Mutating a nanobody against an XRE family regulator

The surface this nanobody covers is a patch of helices and adjoining loops, with a mix of nonpolar, polar and charged side chains. It belongs to the target, an XRE family transcriptional regulator from Eubacteriales.

Target sequence: MRQYIRYYPRLRDMREDHDLTQTQIAEVLGTVQTQYSKYEQGIQEIPFHHVITLAKLYNISLDYLAGLIDEERPLYRDAHKKR

Starting nanobody: QVQLQESGGGLVQAGGSLRLSCAASGSDRIPHNMGWYRQAPGKLRELVAAIDSDGYPNYADSVKGRFTISRDNAKNTVYLQMNSLKAEDTAVYYCNAIVILRGRIDNYWGQGTQVTVSS

A model of the two together, with the target as the first chain:
Amino acid sequence: MRQYIRYYPRLRDMREDHDLTQTQIAEVLGTVQTQYSKYEQGIQEIPFHHVITLAKLYNISLDYLAGLIDEERPLYRDAHKKR
Amino acid sequence: QVQLQESGGGLVQAGGSLRLSCAASGSDRIPHNMGWYRQAPGKLRELVAAIDSDGYPNYADSVKGRFTISRDNAKNTVYLQMNSLKAEDTAVYYCNAIVILRGRIDNYWGQGTQVTVSS
């Protein structure tokens, strides 16, 4: 699968794991559902600044989102423990 | 709780201009995304323009070249400059702000401001 850089299955996996719709993600990215759907399907490659936004939203490393590692690593270190 | 206060709507002749403003208050964080949606009678609400905290804009095709979105992060305020207005631009315009917290989206909407373009 890693030879298919245009397709990033973890975009869909993370969205579904957080119980979010494509419309909700599109609003976060400032675009429309049909455009976000093209990103998830691999029809159009997602801009990198959107990937950064989603990493912040999901609190997940870019390495995991890109498929470079299989371990879910948080982007932020235990911020909730400060509360 | 974020509160959005919209201003700048009104009645304008076709070919004219209006500038909408929307100030966000009550948040400790700069909204990740701010923007404008519109809804005309009998139609679904549609995206007009959005701008992220880095100033990256996105526009609906129907407004490209006529509308300009901008943002003042110090004031948590988004602006929509609407030029060359057409009757088709008549709608209620809603401000939107997205605040991202770890694992959560907080999505806020304004009450709407009427824009009416007369021929």

Every structure and binding effect here is a computational prediction, not a measurement. Residues are numbered sequentially along each chain, not by an antibody scheme, and CDR1 to CDR3 are the nanobody's variable loops. Each trial mutates the best design so far.

The first trial puts methionine in place of Asn33 in CDR1 and phenylalanine in place of Val99 in CDR3. For predicted binding, the pair is beneficial, and both are kept. The starting design has no reliable placement on the target, but now Met33 rests against target Leu29 and Gly30, while Phe99 makes no consistent contact. A nonpolar methionine plausibly suits that leucine, though neither mutation can be credited alone.

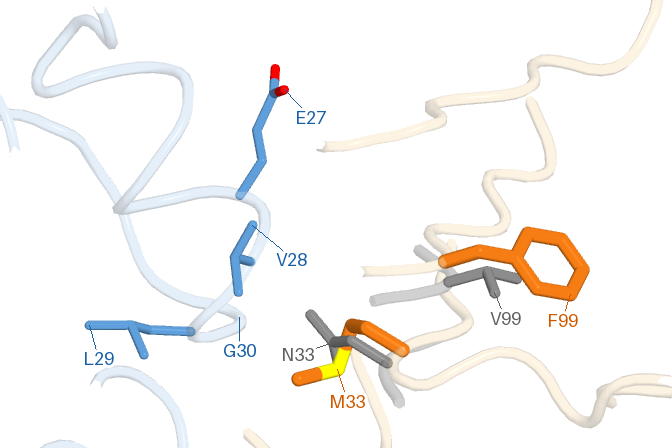
Methionine in place of Asn33 and phenylalanine in place of Val99, with old side chains gray, new ones orange, and target Glu27, Val28, Leu29 and Gly30 blue. Here and below, any dashes link polar atoms that lie close in one sampled model; the text goes by what most predictions agree on, which may be fewer bonds.

What tyrosine in place of Met33 and tryptophan in place of CDR3's Arg102 produce is much weaker predicted binding. Met33 had lain against target Leu29 and Gly30, and Arg102 against target Asn59 and Tyr76, but this variant cannot be placed with confidence. Either large ring might crowd the interface.

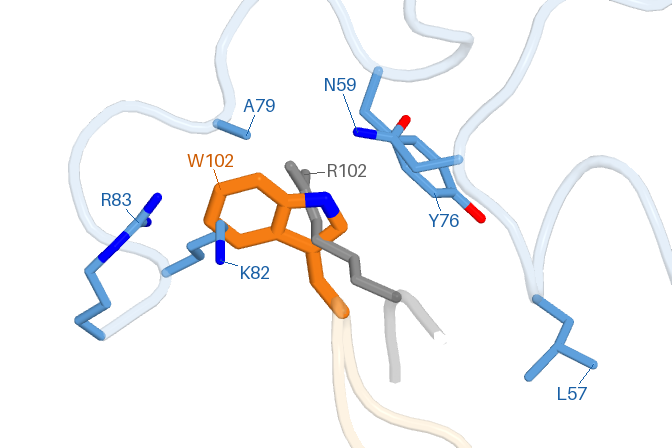
Tryptophan in place of Arg102, laid onto the earlier pose near target Leu57, Asn59 and Tyr76.

With proline in place of Arg102, modelled binding is better than that of the best design so far. Proline meets the same target residues, Asn59 and Tyr76, so new partners do not explain the gain. Its compact ring restricts the backbone and may steady CDR3. The proline is carried forward.

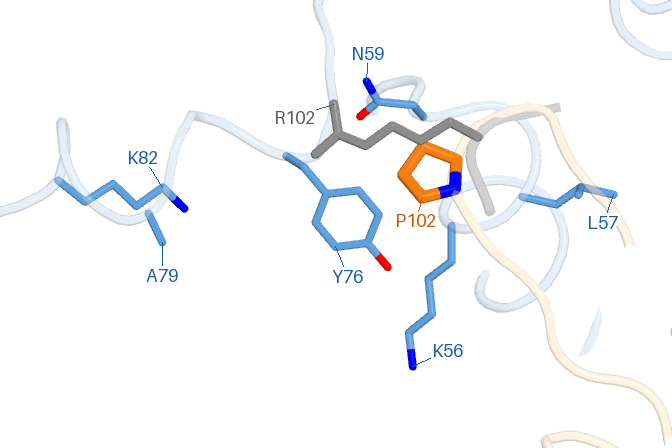
Proline in place of Arg102, near target Leu57, Asn59 and Tyr76.

Next comes glutamine in place of Met33, and the computed verdict is a large loss. The nanobody no longer settles into a clear position. Glutamine is about as long as methionine but ends in a polar amide, probably a poorer match for target Leu29 and Gly30.

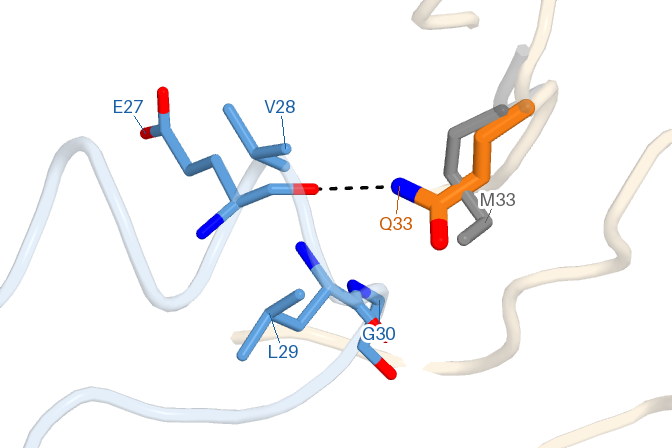
Glutamine in place of Met33, near target Val28, Leu29 and Gly30.

The variant with lysine in place of Ile98, in CDR3, is predicted to be a far worse binder than the best design so far. Isoleucine had leaned on target Glu27 and Val28, and with lysine no dependable arrangement emerges. A positive charge near a glutamate looks attractive, but nonpolar contact with the valine may matter more.

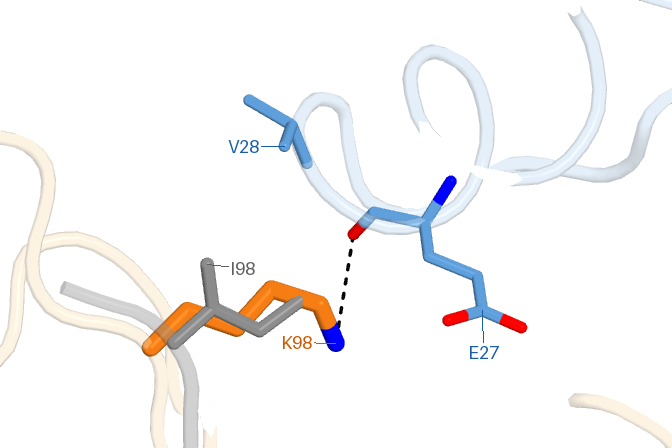
Lysine in place of Ile98, beside target Glu27 and Val28.

For expected binding, serine in place of Leu101 in CDR3 is beneficial, and it stays. Both side chains only graze target Leu57, so the contacts do not explain the result. A small polar residue may simply be more comfortable than leucine where there is little to bury it against.

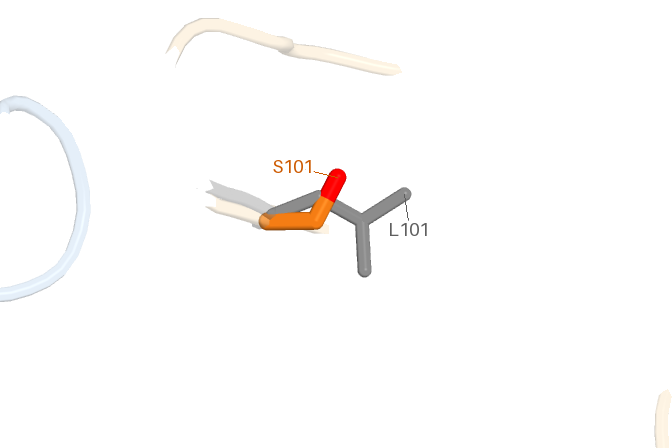
Serine in place of Leu101, with no target residue close enough to draw.

Tryptophan in place of Met33 produces much weaker computed binding. Methionine's fit against target Leu29 and Gly30 gives way to an uncertain placement. Tryptophan is also hydrophobic, which suggests that shape matters too: a broad, rigid ring may not fit where a slender, flexible chain does.

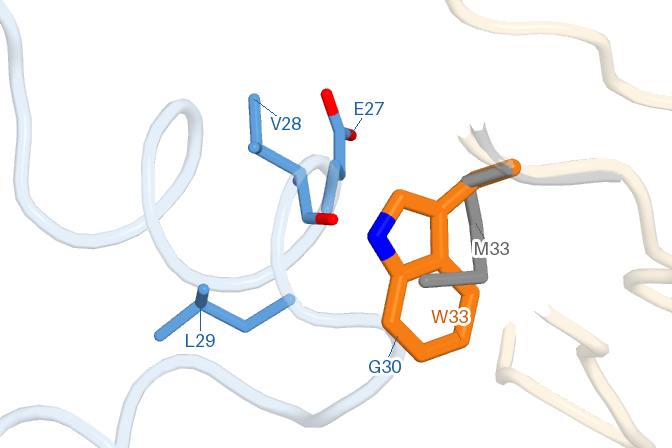
Tryptophan in place of Met33, overlaid on the earlier pose near target Val28, Leu29 and Gly30.

With phenylalanine in place of Arg104 in CDR3, predicted binding is far worse than that of the best design so far. Arginine only brushed target Leu57, yet the variant has no convincing position on the target. So faint a contact does not account for this, and the cause may lie in the loop's own shape.

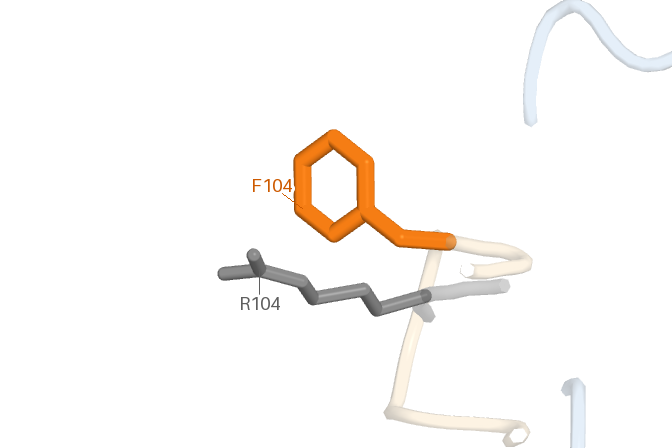
Phenylalanine in place of Arg104, laid onto the earlier pose, with no target residue near enough to show.

For tryptophan in place of Ile105, also in CDR3, the predicted verdict is a large loss. Tryptophan keeps isoleucine's contacts with target Leu20, Val28 and Leu57 and adds Gln24, but the nanobody's His32 stops pressing against target Val28. The larger ring may gain its extra reach by disturbing the fit nearby.

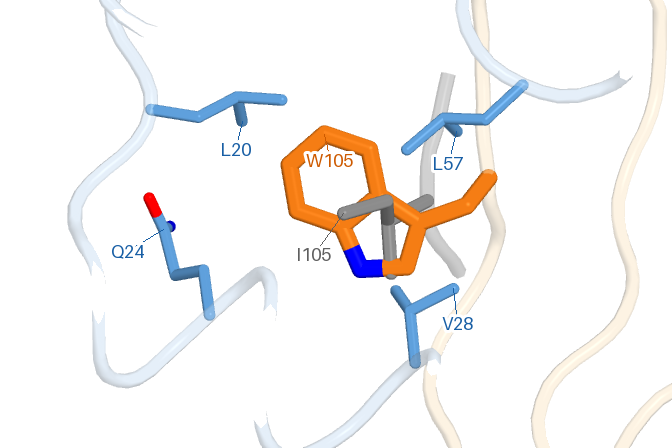
Tryptophan in place of Ile105, among target Leu20, Gln24, Val28 and Leu57.

The variant with histidine in place of Pro102 is modelled as a far worse binder than the best design so far. Histidine keeps target Asn59 but loses Tyr76, while the nanobody's Ile105 picks up target Gln24. Proline often sits well against aromatic rings, so losing the tyrosine contact, along with proline's stiffness, could explain the drop.

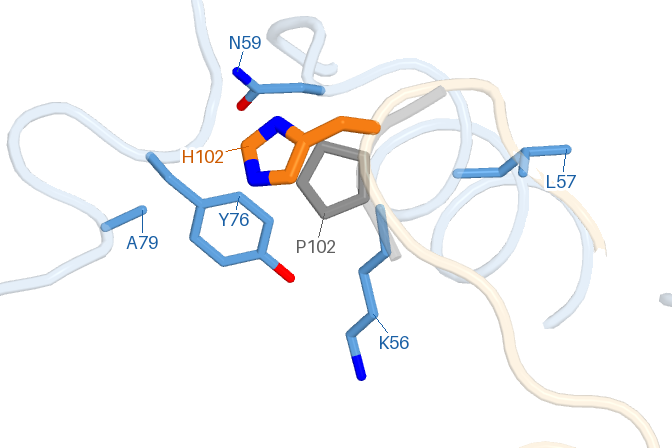
Histidine in place of Pro102, near target Leu57, Asn59 and Tyr76.

For predicted binding, methionine in place of Tyr56 in CDR2 together with aspartate in place of Ile100 in CDR3 is strongly detrimental. Tyr56 had only skimmed target His49, whereas Ile100 sat against target Val28 and Leu57, and now the whole placement is in doubt. A charge against those nonpolar residues is the likelier culprit, but neither mutation is tested alone.

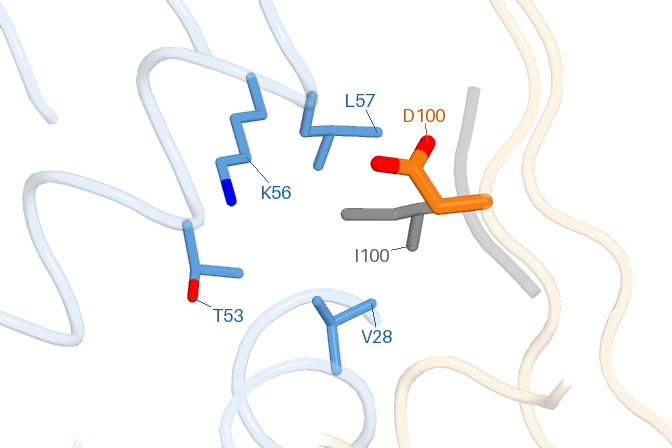
Aspartate in place of Ile100, overlaid on the earlier pose near target Val28, Thr53, Lys56 and Leu57.

What valine in place of Ile105 produces is weaker modelled binding. Valine still reaches target Leu20, Val28 and Leu57, so the partners are unchanged. Being one carbon smaller, it probably fills the space between them less completely.

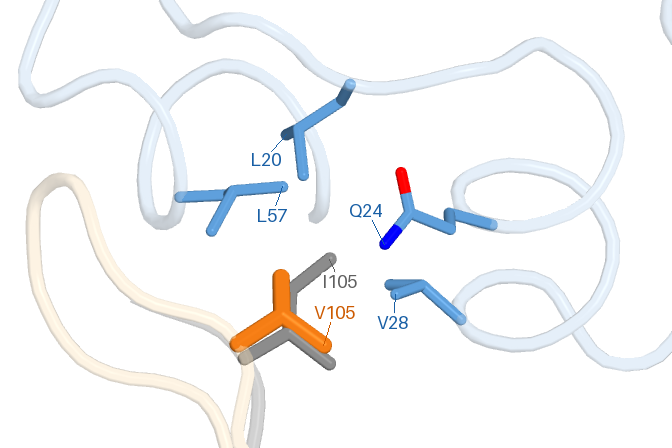
Valine in place of Ile105, among target Leu20, Gln24, Val28 and Leu57.

With glycine in place of Ile105, expected binding is far worse than that of the best design so far. No side chain remains to meet target Leu20, Val28 and Leu57, and the nanobody finds no well-defined position. Glycine probably leaves a gap and may also loosen the loop.

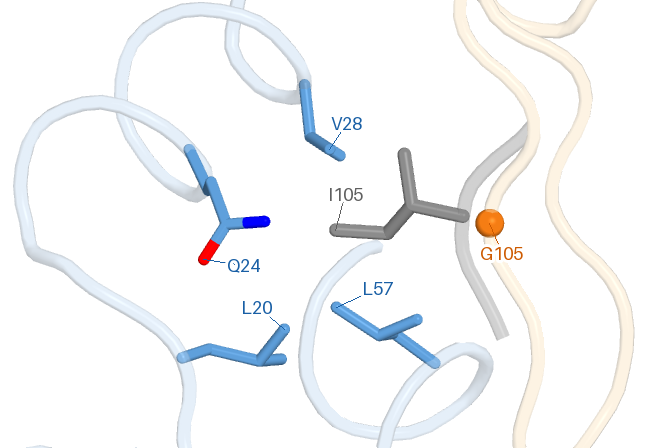
Glycine in place of Ile105, laid onto the earlier pose near target Leu20, Val28 and Leu57.

Another trial pairs glutamine in place of Met33 with arginine in place of Pro102, and the computed verdict is a large loss. Glutamine trades methionine's packing for hydrogen bonds to the backbone of target Glu27 and Gly30. Arginine loses target Tyr76 and only grazes Lys56, Leu57, Asn59, Asp78 and Ala79. The nanobody's Leu47 and Ala50 also lose touch with target Val32 and Gly30, respectively. Each incoming residue fared worse in an earlier single comparison, so both probably contribute.

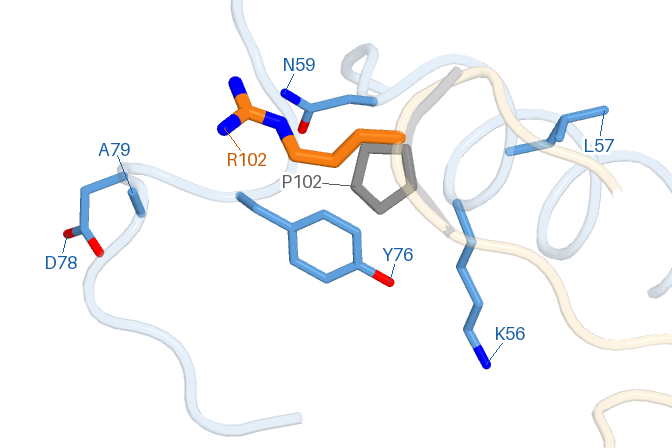
Arginine in place of Pro102, near target Lys56, Leu57, Asn59, Tyr76, Asp78 and Ala79.

The variant with leucine in place of Pro102 is predicted to be a far worse binder than the best design so far. Proline had nestled against target Asn59 and Tyr76, but leucine yields no trustworthy placement. Nonpolar character alone apparently cannot substitute for proline's ring.

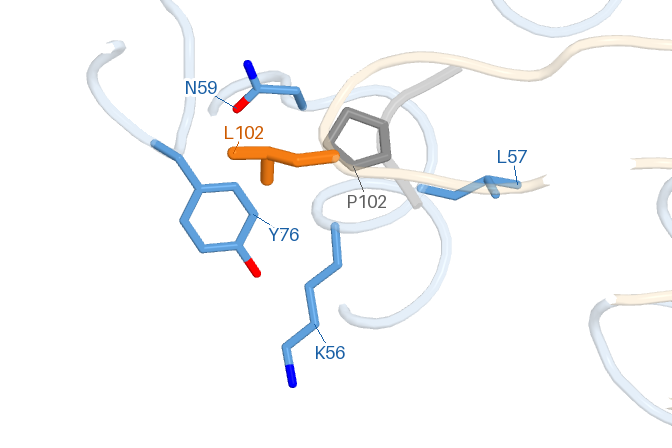
Leucine in place of Pro102, near target Lys56, Leu57, Asn59 and Tyr76.

For modelled binding, isoleucine in place of Gly103 in CDR3 is strongly detrimental. Glycine's backbone had formed a hydrogen bond with the backbone of target Leu57, and the variant cannot be positioned reliably. Glycine allows backbone angles that a branched residue resists, and the loop may need them to make that bond.

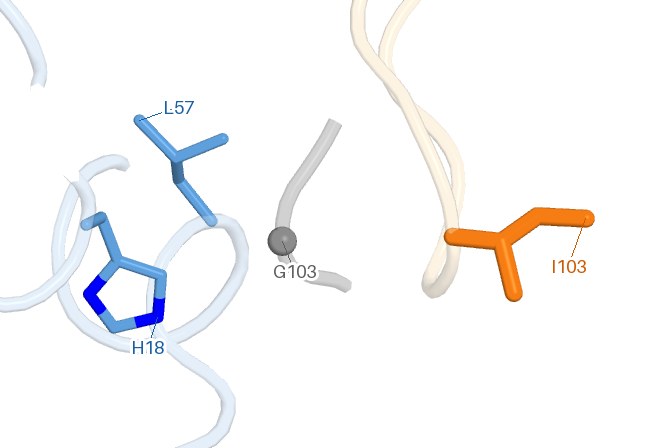
Isoleucine in place of Gly103, overlaid on the earlier pose near target His18 and Leu57.

The best design overall comes from the sixth trial and carries Met33, Phe99, Ser101 and Pro102. It is predicted to bind far better than the start, with moderate confidence in its interface.

Final nanobody: QVQLQESGGGLVQAGGSLRLSCAASGSDRIPHMMGWYRQAPGKLRELVAAIDSDGYPNYADSVKGRFTISRDNAKNTVYLQMNSLKAEDTAVYYCNAIFISPGRIDNYWGQGTQVTVSS

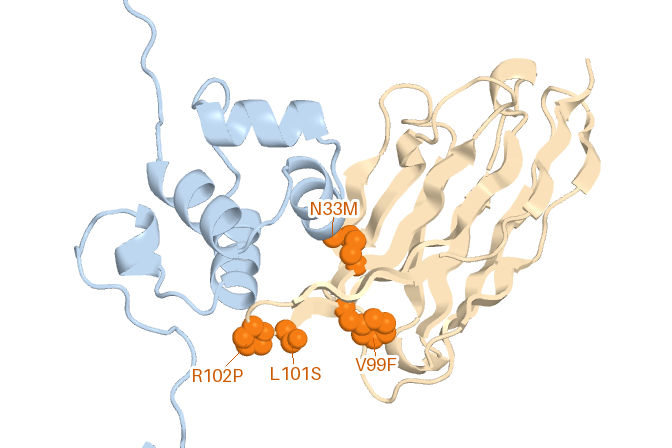
The whole final complex, with the target pale blue, the nanobody pale orange, and side chains that differ from the start as orange spheres.

Against this target, the predictions favor medium-sized nonpolar side chains around target Leu20, Val28, Leu29 and Leu57. The nanobody's Ile98, Ile100 and Ile105 gather around that valine, and at position 105 isoleucine beats both the smaller and the larger residues tried. At position 33, facing target Leu29 and Gly30, flexible methionine is preferred to glutamine or tryptophan.

They also favor proline at 102, against target Asn59 and Tyr76, and glycine at 103, bonded to the backbone of target Leu57. On either side, polar Ser101 and Arg104 do better than the hydrophobic alternatives tried. Other modelled contacts go untested by mutation: the nanobody's His32 and Asn58 hydrogen-bond to the backbone of target Val28 and Gly30, respectively, its Asn107 bonds to target Glu27, and its Leu47 and Ala50 cover the target loop from Gly30 to Val32.

The predictions argue against putting charges on the nonpolar patch, adding bulky rings at positions 33 or 105, replacing the proline or glycine in CDR3, and trading established packing for new contacts.